The target is the flagellar protein FliJ from Alicyclobacillus.

Target sequence: MSDFRRFAHRYRKLMEGLERVALREYMQAVDAEARAQHAWHGLKESIEDVRRQQCKSIMDDSGKWVLYDAHGRWLQTRLVAVEREWRQAATELEQLRESLHLRHVATQTWVHLSDAADLEHRIENAKREQGDMDELALQRYRKAVEDRWQ

Starting minibinder: MGKKKKKKSDKKKKKSEKEEKLMEKIKKLMGSDDDFVQKAASKSDDDDDDDDLDELKEIFKEMIEAFAEFFDWVKKM

Predicted starting complex, target first:
Amino acid sequence: MSDFRRFAHRYRKLMEGLERVALREYMQAVDAEARAQHAWHGLKESIEDVRRQQCKSIMDDSGKWVLYDAHGRWLQTRLVAVEREWRQAATELEQLRESLHLRHVATQTWVHLSDAADLEHRIENAKREQGDMDELALQRYRKAVEDRWQ
Amino acid sequence: MGKKKKKKSDKKKKKSEKEEKLMEKIKKLMGSDDDFVQKAASKSDDDDDDDDLDELKEIFKEMIEAFAEFFDWVKKM
Repeated sequence: MSDFRRFAHRYRKLMEGLERVALREYMQAVDAEARAQHAWHGLKESIEDVRRQQCKSIMDDSGKWVLYDAHGRWLQTRLVAVEREWRQAATELEQLRESLHLRHVATQTWVHLSDAADLEHRIENAKREQGDMDELALQRYRKAVEDRWQ
Repeated sequence: MGKKKKKKSDKKKKKSEKEEKLMEKIKKLMGSDDDFVQKAASKSDDDDDDDDLDELKEIFKEMIEAFAEFFDWVKKM
């Protein structure tokens, strides 16, 4: 069991390393999702601005209406693509969040295994030390008896 | 006499069964960890960040050595 104790501590360190890797990947996915969300918001604002200008052009110049309509339709095709990219980033983020959770659970399992092995080791040492003390006490008693019979 | 011999045999059998159950649990945990590393290594082949790949490669090398140590320990039992 002392060999398992050493192995458990070594393996626990490896699992802590894997958890760090999973965390780093998760944080990168957080950033990627945030960038995709920002791009979506920026495009939504552009579409709303074009709609306002298009409405204004009906009152002022109907020739410009066609140009705003074409631009608005182009922005809508871009919005579909950006929404897909954002949805994909959100899906990847959720997958990496679950992966990080599973890695955390795995690390904590090995923390418990290494702690249990440490406790067992301390118990075995305490038993051995008590036995050694009992043996020394018995030896001292035997010597005291022998010395009295001199 | 047979009572003492049977009692020792039962304790030895219970200890062996407890150790075998622990070994099966450990093998399952280690298999799950290996699956994660294999999946992560496949993604990293196309990755542009060498620092993350280097850390993963080192962890994988040490895991292989740990597996060998564990299985050697199991053979001694």

However plausible they look, the structures and binding effects described here are computed predictions, not measurements.

The first variant carries M30I and E55K. In the starting design, our initial reference, binder M30 rests against target F7 and Y11, while E55 touches target V21 and forms salt bridges with R20 and R24. The pair is predicted to destabilize the complex greatly, and no reliable binding arrangement emerges. Lysine probably repels the arginines, and branched isoleucine may fit poorly against the rings, but the two effects cannot be separated.

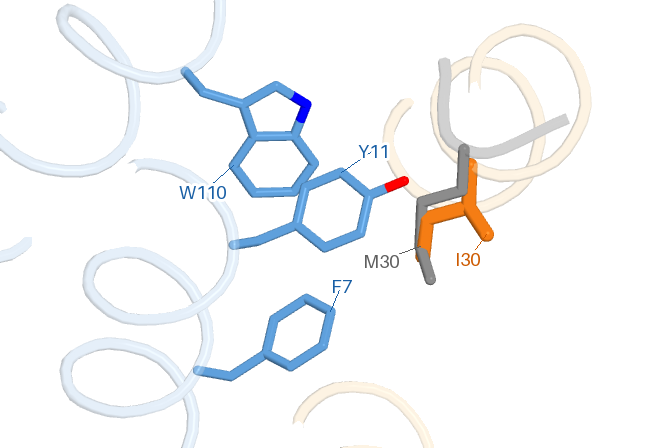
M30I beside target F7, Y11 and W110, with the old side chain in gray, the new one in orange and target residues in blue. In every panel, a dashed line is a polar contact in that particular model; the discussion ignores those that don't recur across predictions.

A66E replaces a small alanine on binder helix 2 that touches target F7. Severe destabilization is predicted, with no trustworthy placement of the binder. A spot that suits a methyl group likely lacks the room, or the water, that a carboxylate needs.

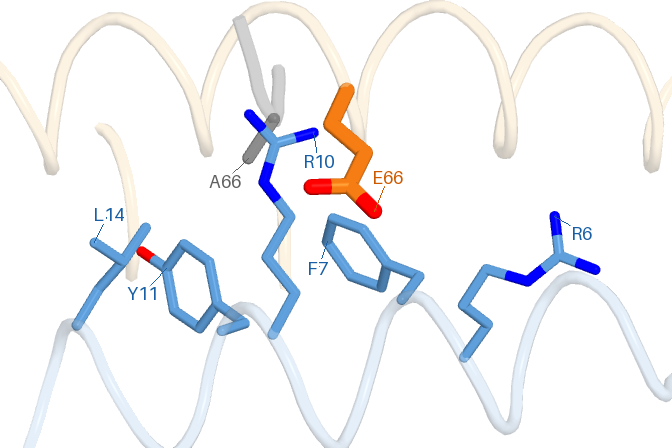
A66E laid onto the reference pose, near target F7, R10, Y11 and L14.

M30T changes only the helix 1 methionine that meets target F7 and Y11. This mutation is predicted to destabilize the complex sharply, leaving its contacts uncertain. Threonine and isoleucine both branch next to the backbone and reach less far than methionine, so a long, flexible, nonpolar chain may be what these rings need.

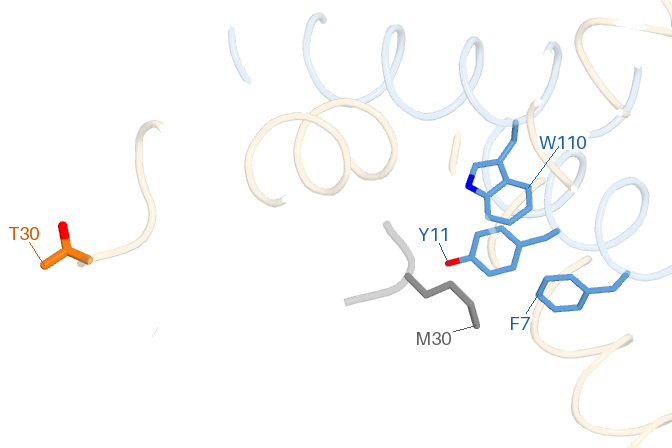
M30T laid onto the reference pose, with target F7, Y11 and W110.

Next come I26M and S32I, both on helix 1. Binder I26 lies against target F4 and W110, whereas S32 only grazes target R103. Together they are predicted to be strongly destabilizing, and the binder finds no dependable position. Methionine might crowd the aromatic rings, or isoleucine might be awkward beside the arginine.

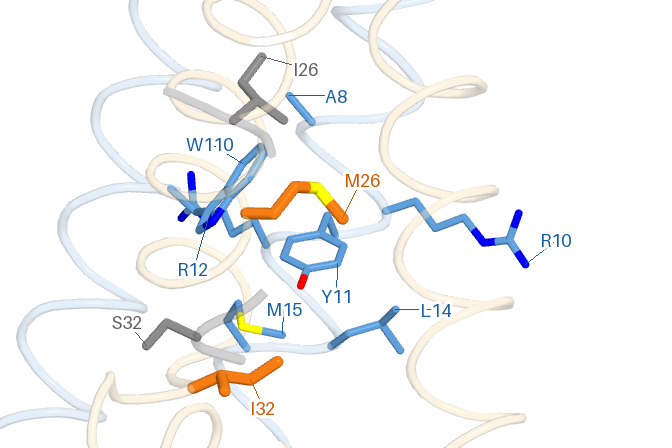
I26M and S32I laid onto the reference pose, near target Y11, L14, M15 and W110.

L56Y enlarges a helix 2 leucine that hardly reaches target L18. The variant is predicted to destabilize the complex. The tyrosine lies against target V21 and R24 and hydrogen bonds to R24, but on the other helix, binder L29 loses contact with target T109. Accommodating the ring may disturb the fit elsewhere, a reminder to look beyond the mutated residue.

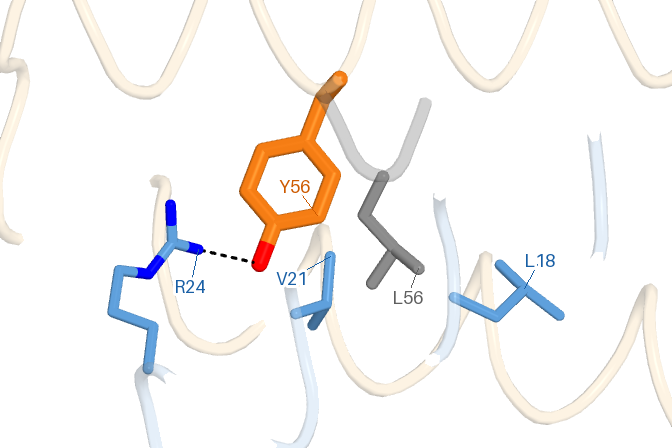
L56Y with target L18, V21 and R24.

I26V trims one carbon from the binder isoleucine facing target F4 and W110. It is predicted to stabilize the complex, and this variant becomes the reference. Valine keeps the same partners, so the contacts alone do not explain the gain. Perhaps a compact side chain settles more easily against the rings, which would also fit the result of the variant containing I26M.

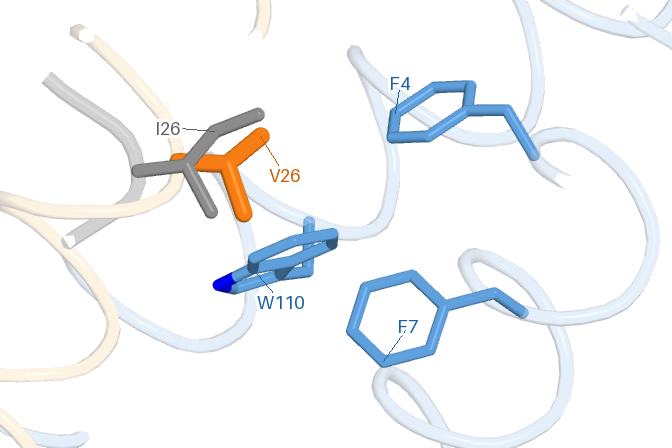
I26V with target F4, F7 and W110.

With V26 in place, D33M and E55A remove two acids. Binder D33 hydrogen bonds to target Y11, touches M15 and forms a salt bridge with R103; binder E55 pairs with target R20 and R24 and touches V21. The prediction is a much less stable complex, without a credible binding geometry. Neither new side chain can supply those polar interactions, though which loss matters more is unclear.

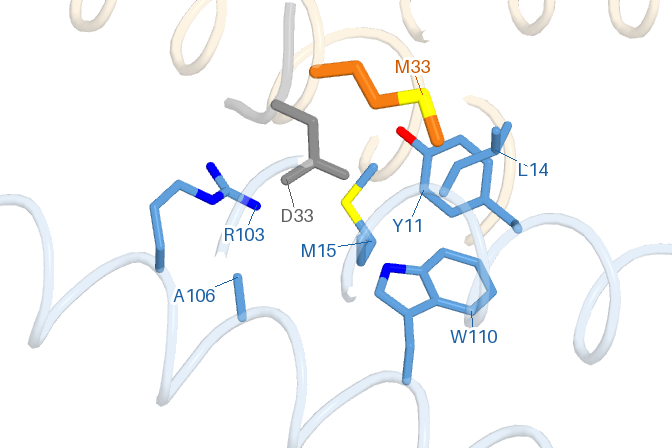
D33M laid onto the reference pose, near target Y11, M15 and R103.

D52W and E69D lie far apart on helix 2. In the reference, binder D52 touches target R24, and E69 forms a salt bridge with target R10. The pair is predicted to stabilize the complex greatly, and both mutations join I26V in the new reference. W52 covers target V21 and R24, plausibly because its broad ring suits both valine and the long arginine side chain. D69 nestles against target R6, F7 and R10, forming salt bridges with both arginines.

The binder also shifts. Its V26 trades target F4 for F7, its D33 gains target L18, its F36 gains target V21, and its L29 draws away from target T109 and W110. The benefit could come from either mutation or from the new seating they produce together.

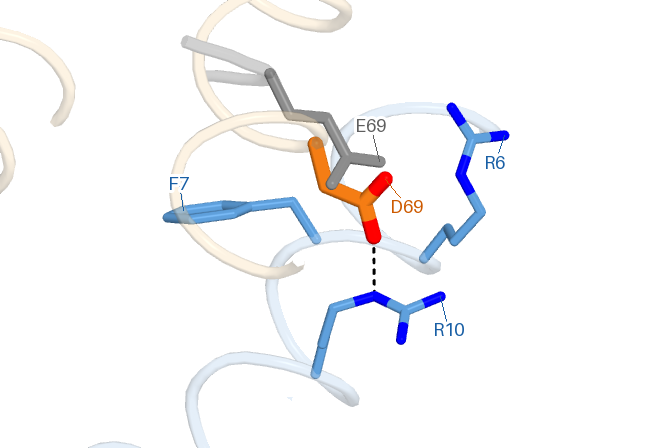
E69D with target R6, F7 and R10.

A66E returns in this shifted setting, where the binder alanine contacts target R10 and Y11. Again it is predicted to destabilize the complex severely, and the binder cannot be placed with confidence. A nearby arginine might seem to invite glutamate, but tight space probably matters more than charge here.

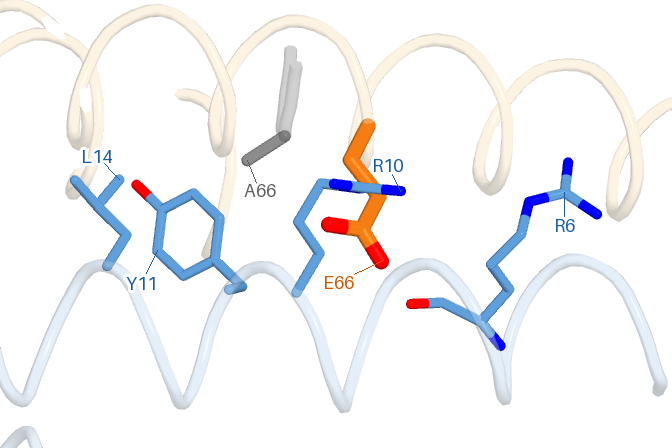
A66E laid onto the reference pose, near target R6, R10, Y11 and L14.

Another variant combines A66E with I59Y. Binder I59 sits over target G17, while A66 meets target R10 and Y11. A large loss of stability is predicted, with no reliable structure to inspect. Since A66E does this alone, we learn little about the tyrosine.

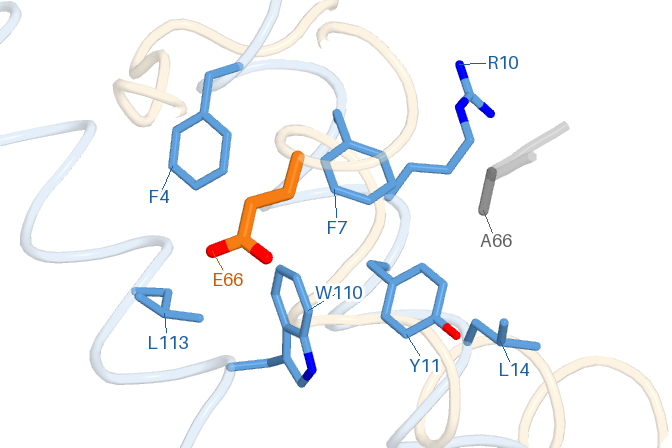
A66E laid onto the reference pose, among target F7, R10, Y11, L14 and W110.

W52F and I59Y alter the binder tryptophan on target V21 and R24 and the isoleucine over target G17. This combination is predicted to destabilize the complex heavily, and its geometry is unresolved. Glycine has no side chain and lets helices approach closely, so tyrosine may wedge them apart. Phenylalanine may also cover less of the target than tryptophan does.

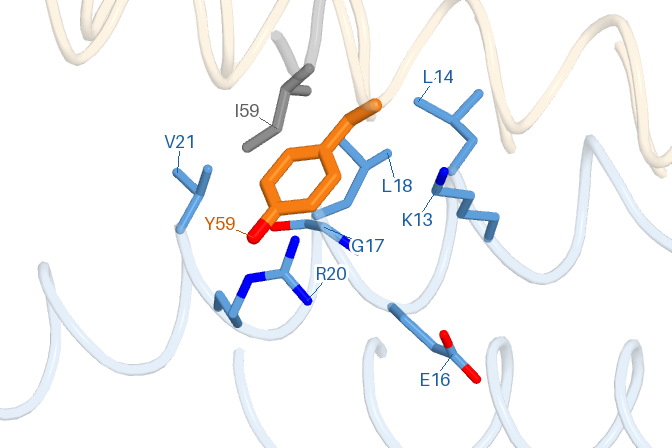
I59Y laid onto the reference pose, near target L14, G17, L18 and V21.

E62D shortens a helix 2 glutamate lying along target K13 and L14, and E65Q neutralizes another that forms a salt bridge with target R10. Predicted stability is about unchanged, so the reference stays. D62 gains a salt bridge with K13 but leaves L14, while Q65 still touches R10 and hydrogen bonds to it. Gains and losses may cancel, or each may be small.

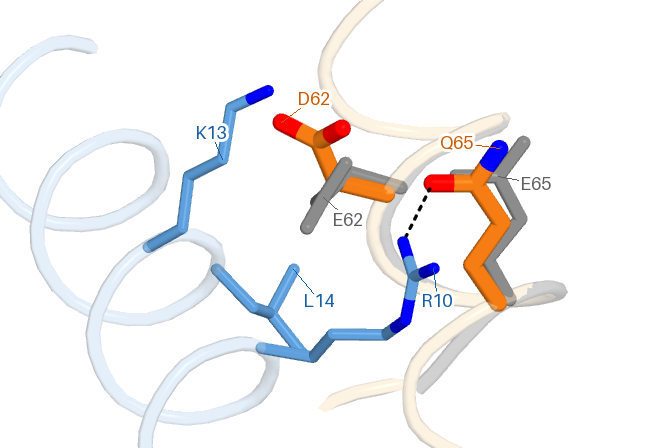
E62D and E65Q with target R10, K13 and L14.

E62M makes the binder residue beside target K13 and L14 nonpolar. It is predicted neither to stabilize nor to destabilize the complex appreciably, and is not kept. Methionine touches the same partners, suggesting that charge at this position is dispensable.

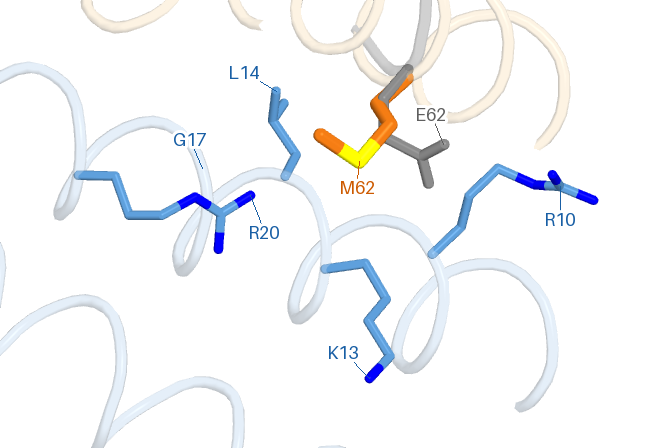
E62M with target K13, L14 and their neighbors.

F36Y and I59Y put a tyrosine on each binder helix. F36 sits among target L18, V21, A22 and R103, and I59 faces target G17. The complex is predicted to be far less stable, with no convincing docked arrangement. The added hydroxyl at 36 may be unwelcome in a mostly nonpolar patch, although crowding at 59 could be enough by itself.

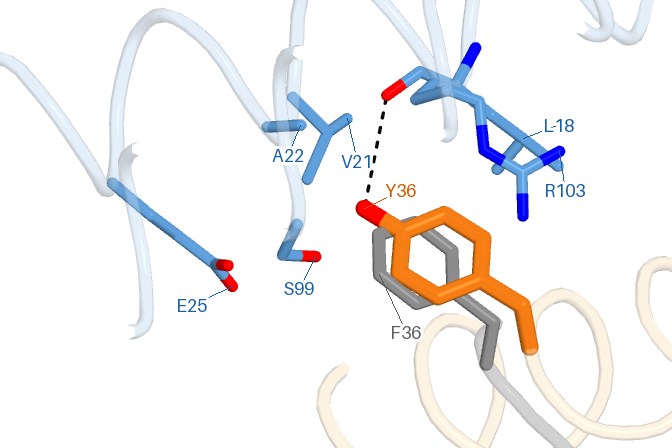
F36Y among target L18, V21, A22 and R103.

L29M lengthens a helix 1 residue that now only brushes target Y11 and W110. The predicted effect on stability is negligible, and the reference keeps leucine. Methionine does make fuller contact with W110, but this apparently adds little.

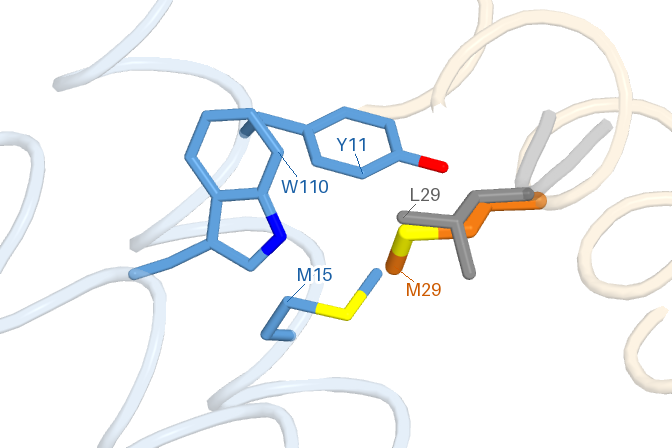
L29M with target Y11, M15 and W110.

D69K reverses the charge of the binder aspartate that touches target F7 and pairs with R6 and R10. The mutation is predicted to destabilize the complex drastically, and no new contacts can be assigned reliably. Most likely, attraction to the arginines turns into repulsion.

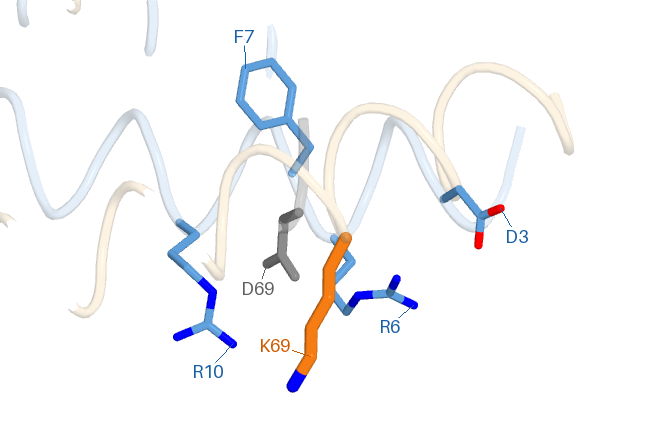
D69K laid onto the reference pose, with target D3, R6, F7 and R10.

D33I replaces the helix 1 aspartate that bonds with target Y11 and R103 while touching M15 and L18. Strong destabilization is predicted, leaving the binder's position in doubt. Despite the greasy neighbors, this site seems to need the carboxylate's hydrogen bond and salt bridge, consistent with the variant containing D33M.

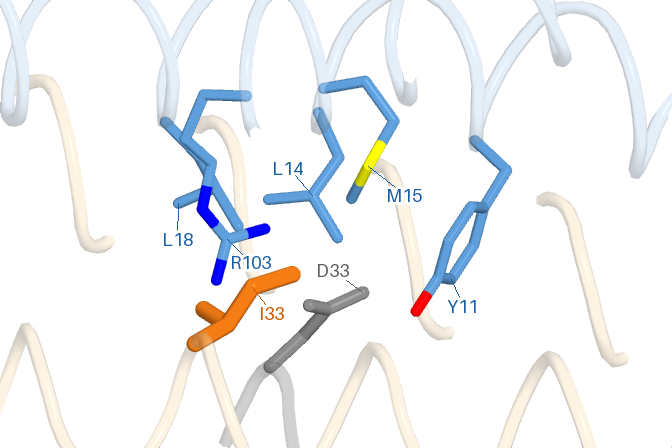
D33I laid onto the reference pose, near target Y11, M15, L18 and R103.

I59Y and D69K together change the binder's contact with target G17 and its salt bridges with target R6 and R10. They are predicted to destabilize the complex greatly, with no well-defined binding mode. The charge reversal is sufficient for that outcome, so the tyrosine's own share remains unknown.

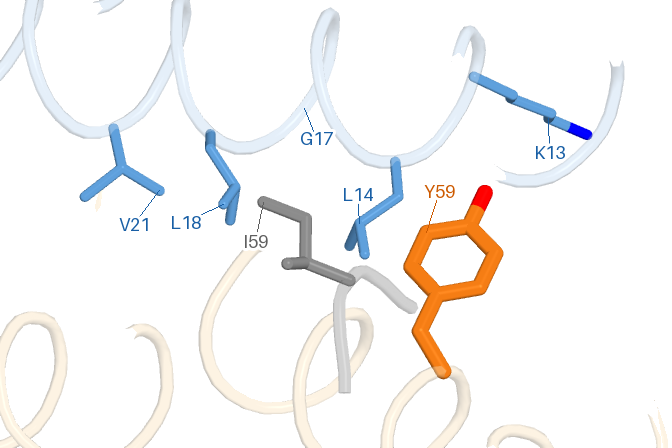
I59Y laid onto the reference pose, with target K13, L14, G17, L18 and V21.

The best design overall carries I26V, D52W and E69D. Its interface is modelled with confidence, and its complex is predicted to be far more stable than the starting one.

Final sequence: MGKKKKKKSDKKKKKSEKEEKLMEKVKKLMGSDDDFVQKAASKSDDDDDDDWLDELKEIFKEMIEAFADFFDWVKKM

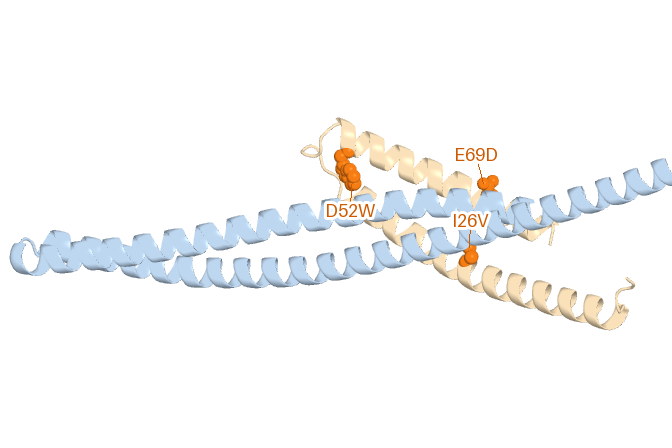
The whole final complex, with the target in pale blue, the binder in pale orange and side chains that differ from the start as orange spheres.

For this target, the predictions favor two binder helices presenting a closely fitted nonpolar face, with acids opposite the target's arginines. On helix 1, that means compact V26 against target F7 and W110, flexible M30 against target Y11, and F36 in the patch around target L18 and A22. On helix 2, small A66 sits against target R10 and Y11, while M63, F67, F70 and W73, all unvaried, cover target L14, Y11, F7 and F4. The best-supported acids are binder D33, facing target Y11 and R103, and D69, facing target R6 and R10. A tryptophan at 52, over target V21 and R24, is favored in combination with D69, and binder positions 29, 62 and 65 tolerate the substitutions tried.

The predictions argue against threonine at binder position 30, a nonpolar residue at 33, tyrosine at 56, glutamate at 66 and a positive charge at 69. Keeping binder E55 opposite target R20 and avoiding a bulky ring at 59, over target G17, also look prudent, though that evidence comes only from paired mutations.